User: What surface of the target, TTC9C from Flustrina, does this minibinder cover?

Target sequence: MESLAVDGFSRGSLEKVEHLLREAKKYKEEGNAWYLSKDYRKAIRCYHQSLLYIKSITQGQDTVGTLLGVNQKESLPADVQQTISKLSRDCHNNLAACIMNKDDPDYTKVISYCDLVIDDQPTNAKAHFRKGVSLYNLKDYDTALTSFLKAKDSAGAPDSQINKYINMCHQANKVETQKMKATYQNMFKQMAV

Starting binder: SNPKESEKLKEEIKELIKKLEKLIQKEQLKVLKKELEKVEKIESGKVSPVIMIKIMFALLEVLEENKDNDEIKILTRKVYKIIDEAGKIWAKEN

In silico complex, binder last:
């Protein structure tokens, strides 16, 4: 069997990829353990380590693809590519969750991780919801509402937390609209006289 | 500089109005677009407070006429916020 041409990778190269995937999965599971222990700092480190192993696969596959003269993204088997994508999404979702649980969360950082998940899986309800919560805490109620509506459409069933935040966004916007009306009604009265 | 910032805000408004045109009847945007065209023709200098008030009331009317459409309300409030910010810049040319 000619090892370099049959499935886009030799047996030796595929074994190397499988080893790196096992390491990435190991670090994700260690991160999950730290998350459950509420040590979010150590959990974050583990998830980043898992992503480094994933990056090693995609950079190594790029090098092998270049040497073989093929499209680097298409030289891995489809089931391996799907595994990499899911593992990466899980790590980015888990990083977002860790950051949201810290004191004084960096909501901009949470949004960046959520966007990486959404770019890969536009129907990811959890990523849309976390993005919405982060935007709500940044007081961007209309952008938050857009995210919550996408989370609602992506969820397989009604979710009381999503609906609660939608109502909170509507209430914030109602208050803002009443301030708009009062301000410009007063300005108009002053100018008309 | 103020001209660069003002032009950026005008471009953002144009993009949002284009999105609104896809969702809302042309008649509901007639007054808003008419007054915004007056603002667009001003290269530097102040925008009349009367024009600004007409724009703001037109936006409030769109919100009232589309109470049950979150997408339209979200876009309309974005236009309001940009025009409120831009109004501070446009008033400085006094």
């Amino acid at each position: 069997m000619e090892s370099l041409a049959v499935d886009g990778f030799s047996r030796g190269s595929l074994e190397k990829v499988e080893h790196l995937l096992r390491e990435a999965k190991k670090y994700k599971e260690e991160g999950n353990a730290w998350y459950l222990s509420k040590d979010y700092r150590k959990a974050i480190r583990c998830y980043h380590q898992s992503l480094l192993y994933i990056k090693s696969i995609t950079q190594g596959q790029d090098t092998v693809g270049t040497l073989l003269g093929v499209n680097q993204k298409e030289s891995l088997p489809a089931d391996v590519q799907q595994t990499i994508s899911k593992l990466s999404r899980d790590c980015h979702n888990n990083l977002a969750a860790c950051i949201m649980n810290k004191d004084d969360p960096d909501y901009t950082k949470v949004i960046s991780y959520c966007d990486l998940v959404i770019d890969d899986q536009p129907t990811n309800a959890k990523a849309h919801f976390r993005k919405g919560v982060s935007l709500y805490n940044l007081k961007d109620y209309d952008t938050a509402l857009t995210s919550f509506l996408k989370a609602k459409d992506s969820a397989g069933a009604p979710d009381s937390q999503i609906n609660k935040y939608i109502n909170m966004c509507h209430q914030a916007n109602k208050v803002e609209t009443q301030k708009m009306k009062a301000t410009y009604q007063n300005m108009f009265k002053q100018m008309a006289v | 500089s103020n001209p660069k910032e003002s032009e950026k805000l005008k471009e953002e408004i144009k993009e949002l109005i284009k999105k609104l045109e896809k969702l809302i009847q042309k008649e509901q945007l007639k007054v808003l677009k008419k007054e915004l065209e007056k603002v667009e023709k001003i290269e530097s200098g102040k925008v009349s407070p009367v024009i600004m008030i007409k724009i703001m009331f037109a936006l409030l009317e769109v919100l009232e006429e589309n109470k049950d459409n979150d997408e339209i309300k979200i876009l309309t409030r974005k236009v309001y916020k940009i025009i409120d910010e831009a109004g501070k810049i446009w008033a400085k040319e006094n």

Model: It covers a helical surface running from a mixed polar and hydrophobic patch (D142, L145, L149, H170, N173) to a largely hydrophobic stretch (M180, Y184, F188, M191). The binder meets it with helices 3 and 4. All replacements are in the binder, which ends at residue 94; higher numbers belong to the target. Structures and effects on binding are all computed, not measured. Each step is compared with the reference, the best design so far.

User: Would I regret ordering I83V+W90Y?

Model: No, predicted binding improves, and this becomes the reference. Both side chains in helix 4 shrink, but neither touches the target steadily before or after, so contacts do not explain the gain.

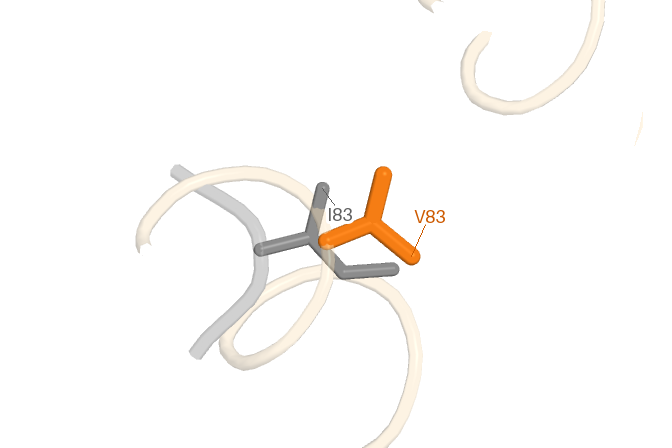
I83V, with no target residue close enough to draw; close-ups show old side chains in gray, new ones in orange and target residues in blue. Each close-up shows one of several predicted models, with close polar atoms joined by dashes; the text goes by what most predictions agree on, which may be fewer bonds.

User: Is L60W+K81N worse at binding than the reference?

Model: Yes, it is predicted to be far worse. In the reference, L60 on helix 3 rests against target M180 and K181, while K81 grazes D142. The variant has no reliable placement on the target. Tryptophan may be too bulky here, though K81N could also contribute.

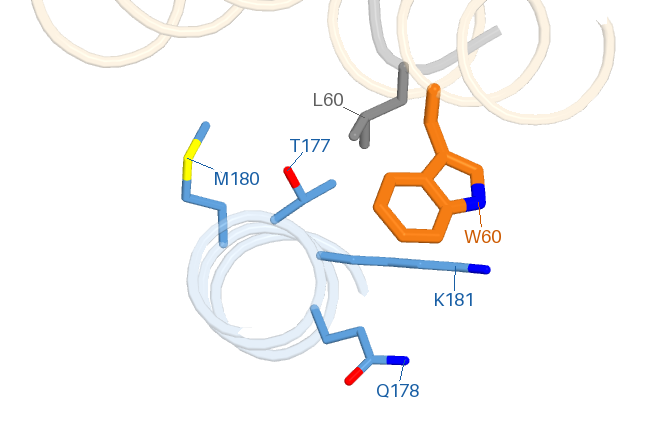
L60W beside target T177, Q178, M180 and K181.

User: Can L60K+L63Q be regarded as beneficial?

Model: No, it is highly detrimental in the prediction, again leaving the binding geometry uncertain. Both leucines give way to polar side chains, L63 having only brushed target T177 and M180. A lysine near target K181 plausibly adds repulsion while sacrificing hydrophobic packing.

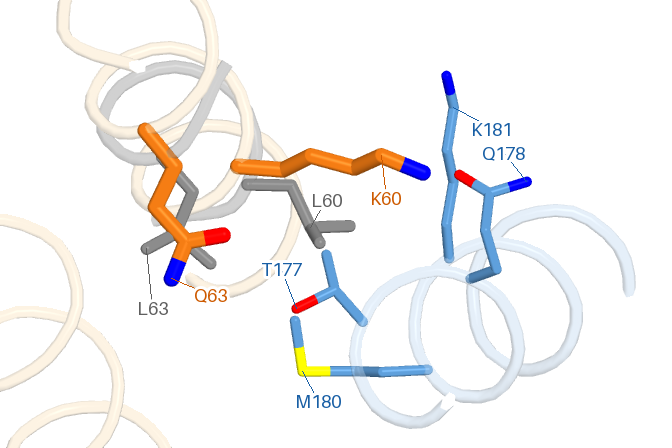
L60K+L63Q, overlaid on the reference pose, near target T177, Q178, M180 and K181.

User: Is L9F+I55S+F57Q an order I'd regret?

Model: No, modelled binding improves, making this the new reference. Positions 9 and 55 have no steady target contact. F57 lies against target Y184, Q185 and F188, whereas Q57 keeps only F188. The binder shifts: L60 now meets Y184, K73 meets H170 and I74 reaches L149, while P49, I53 and M56 lose contacts. The new seating may suit the surface better, but no single replacement can be credited.

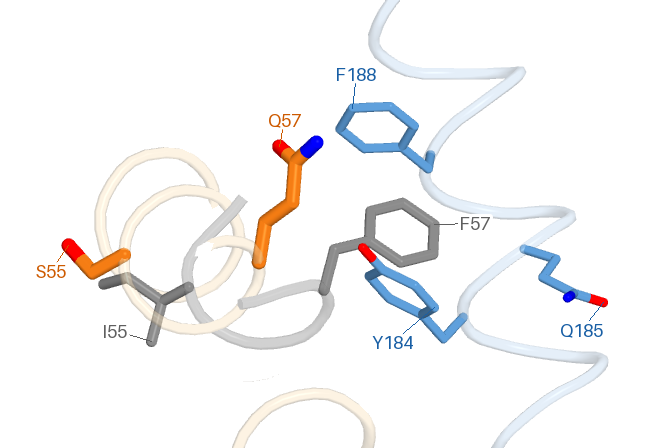
F57Q and I55S with target Y184, Q185 and F188.

User: Does Q57S+L60V+Y80W bind worse than the reference?

Model: Yes, it is predicted to, so the reference stays. S57 still touches target F188, V60 touches Y184, and W80 keeps tyrosine's partners, M180, K181 and Y184. K54 and Y90 even gain contacts. The fit may be less snug, but the contacts offer no clear explanation.

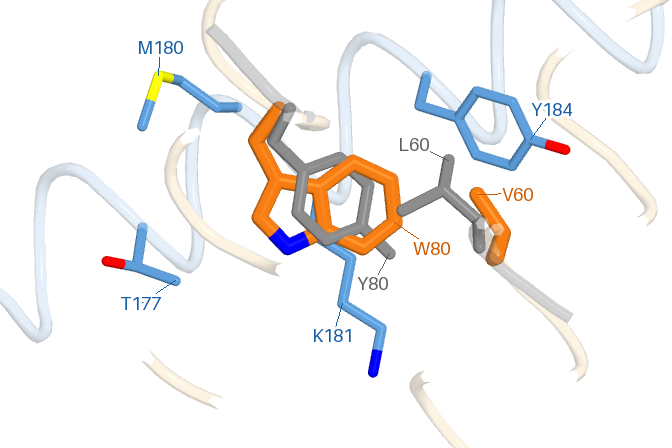
Y80W and L60V with target T177, M180, K181 and Y184.

User: Is D84R+I89K beneficial for engaging the target?

Model: Yes, the prediction favors it, and it becomes the reference. D84 on helix 4 only skims target M180 and T183; R84 forms a salt bridge with E176 and lies against M180. K54 also gains packing and a backbone hydrogen bond with M191, while I74 loses L149. Position 89 stays clear of the target, so arginine's reach and charge are the likelier cause, though not tested alone.

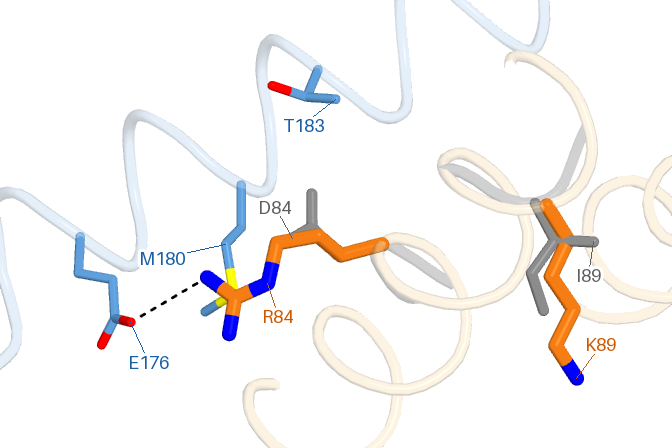
D84R and I89K with target E176, M180 and T183.

User: Would I regret Q57M+R77H?

Model: Probably; predicted binding falls sharply. R77 on helix 4 forms salt bridges with target D142 and E176 and hydrogen bonds with N173 and T177. The shorter, mostly neutral histidine hydrogen-bonds to both acids but loses the salt bridges, which likely matters. M57 adds contact with Q185, while I53 and L60 lose Y184.

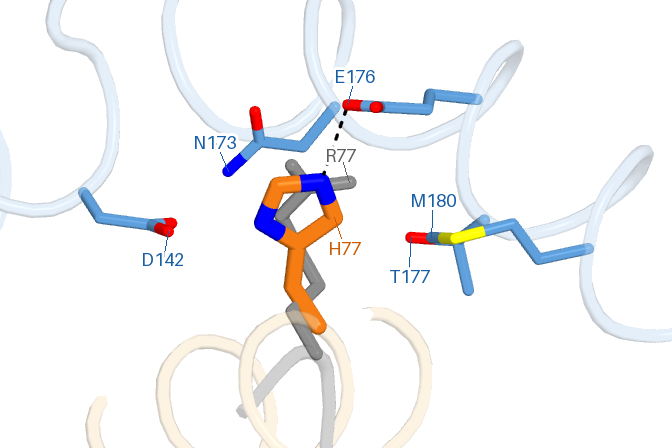
R77H among target D142, N173, E176, T177 and M180.

User: Is E21K+Y90W a worse binder than the reference?

Model: Yes, it is computed to be worse. Position 21 makes no steady contact, and either aromatic at 90 rests on target M191. Elsewhere, K54 loses M191 and I53 loses Y184, which may outweigh gains such as a salt bridge from K33 to target D153.

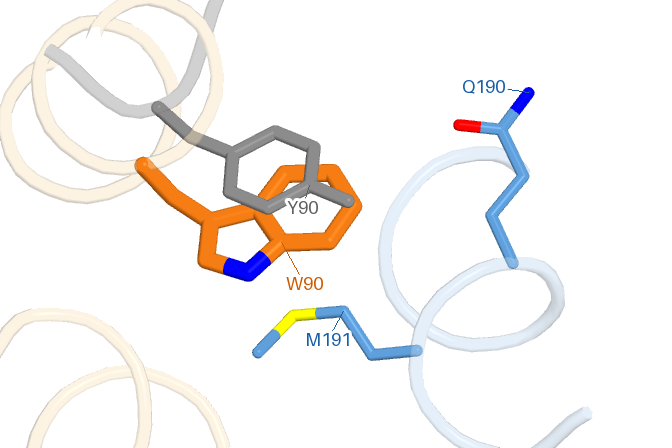
Y90W beside target Q190 and M191.

User: Can K54Q+L60I+R77Y count as beneficial?

Model: No, it is predicted to be strongly detrimental. Y77 packs into the polar patch and hydrogen-bonds to target E176, but cannot form arginine's salt bridges. Q54 gives up M191, as does Y90, while I60 keeps Y184. As with histidine, the missing charge at 77 is a plausible cause, though other losses accompany it.

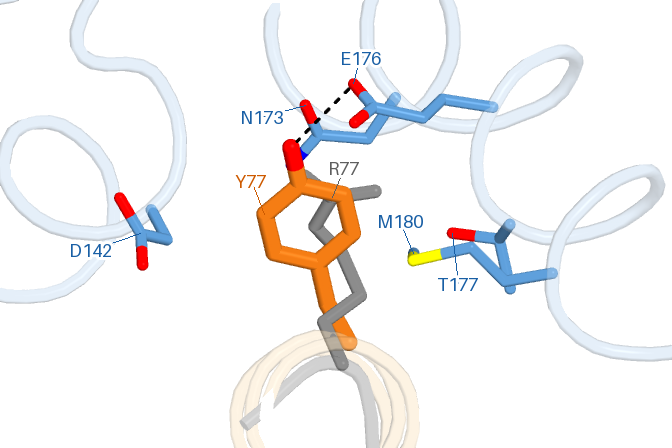
R77Y among target D142, N173, E176, T177 and M180.

User: Is I51V+V83A something I'd regret ordering?

Model: Not really; expected binding is about the same, and the reference stays. Position 51 is off the interface, and alanine at 83 touches target Y184 as valine does. I53 and Q57 gain backbone hydrogen bonds to Y184 without evident benefit.

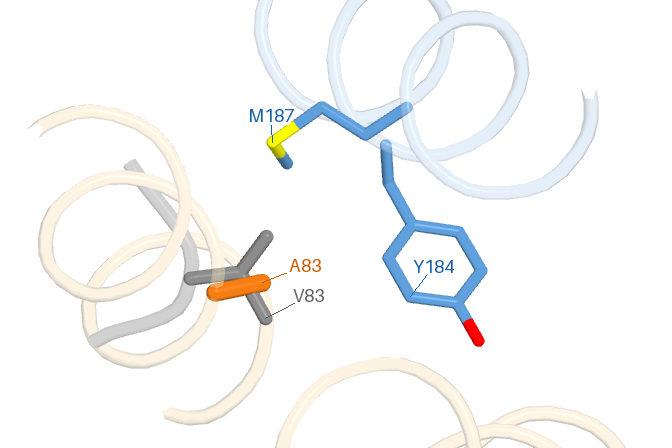
V83A near target Y184 and M187.

User: Is E71D+I74L+G87A worse than the reference?

Model: No, it is roughly equivalent in the prediction and is not carried forward. Either acid at 71 just brushes target L149. L74 adds D142 and T146 to its contact with L145, and A87 settles against M187. These positions seem to tolerate conservative changes.

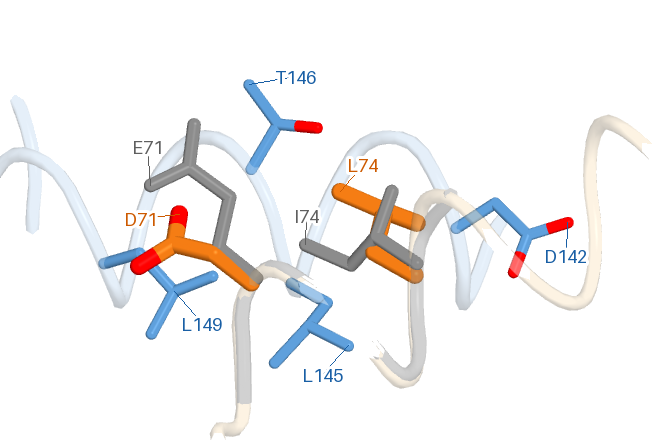
I74L and E71D with target D142, L145, T146 and L149.

User: Does V83L+R84Y benefit target engagement?

Model: No, modelled binding weakens. L83 keeps target Y184, and Y84 lies against M180 and T183, but the salt bridge to E176 disappears. This supports the inference that positive charge at 84 is useful.

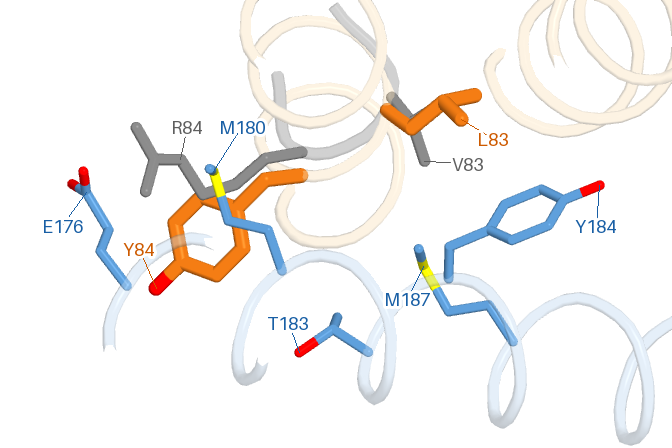
R84Y and V83L with target E176, M180, T183, Y184 and M187.

User: Would I regret ordering L60F+D70E+N94Q?

Model: Probably; predicted binding is much worse, with no dependable docking arrangement. In the reference, L60 touches target Y184, D70 on helix 4 touches L149 and hydrogen-bonds to H170, and the terminal N94 has no steady partner. Extra bulk at 60 or extra length at 70 could spoil the fit.

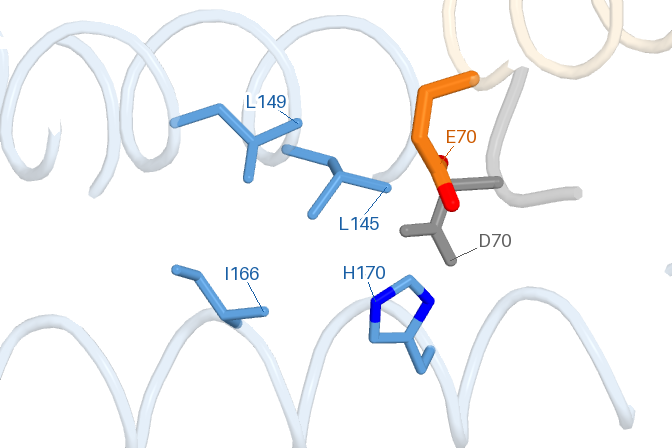
D70E near target L145, L149, I166 and H170.

User: Does D70L+E71I+Y90E bind worse than the reference?

Model: Yes, far worse by prediction, and its position on the target is unresolved. Leucine cannot supply D70's hydrogen bond to target H170, and glutamate replaces the ring resting on M191. Either could hurt; E71 has only a glancing contact with L149 to lose.

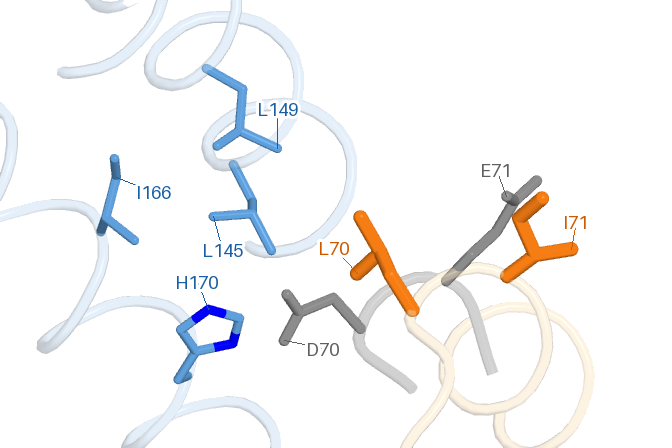
D70L and E71I near target L145, L149, I166 and H170.

User: Can D70S+K73N be considered beneficial?

Model: No, the computed loss is large. Both shorter side chains lose steady contact, where D70 holds target L149 and H170, and K73 lies against H170. I74 also loses L145, and K54 loses M191. Together with the glutamate and leucine variants, this suggests that aspartate's length and hydrogen bonding both suit position 70, although it never changes alone.

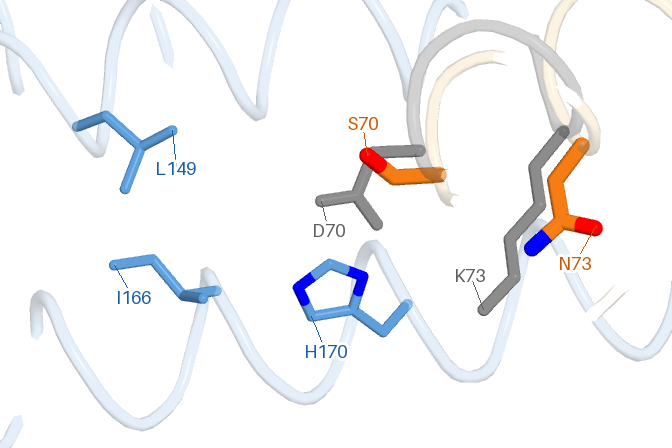
D70S and K73N near target L149, I166 and H170.

User: Which design is best overall, and what does this target want?

Model: The best is the reference from step 6, carrying L9F+I55S+F57Q+I83V+D84R+I89K+W90Y. It is predicted to bind far better than the start, with a confidently modelled interface.

Final binder: SNPKESEKFKEEIKELIKKLEKLIQKEQLKVLKKELEKVEKIESGKVSPVIMIKSMQALLEVLEENKDNDEIKILTRKVYKIVREAGKKYAKEN

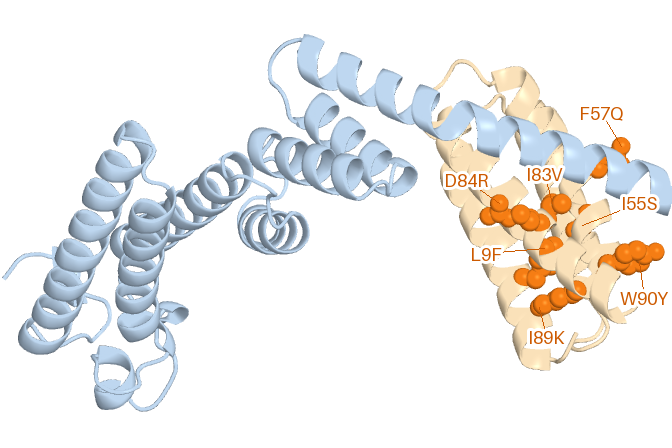
The final complex, with the target pale blue, the binder pale orange and side chains that differ from the start as orange spheres.

The predictions favor long, positive side chains on helix 4 facing the target's acids: R77 with D142 and E176, K81 with D142, and R84 with E176. They also favor D70 and K73 beside target H170, and an aliphatic residue at 74 against L145.

Along the hydrophobic stretch, the favored design sets L60, Y80, I53 and a small side chain at 83 against target Y184, Q57 against F188, and V50, K54 and Y90 against M191. E64 pairs with target K181.

The predictions argue against removing the charge at 77 or 84, replacing D70, or swapping L60 for anything tried, whether larger, smaller, differently branched or charged. Because replacements come in groups, these preferences remain inferences, and extra contacts alone do not ensure better predicted binding.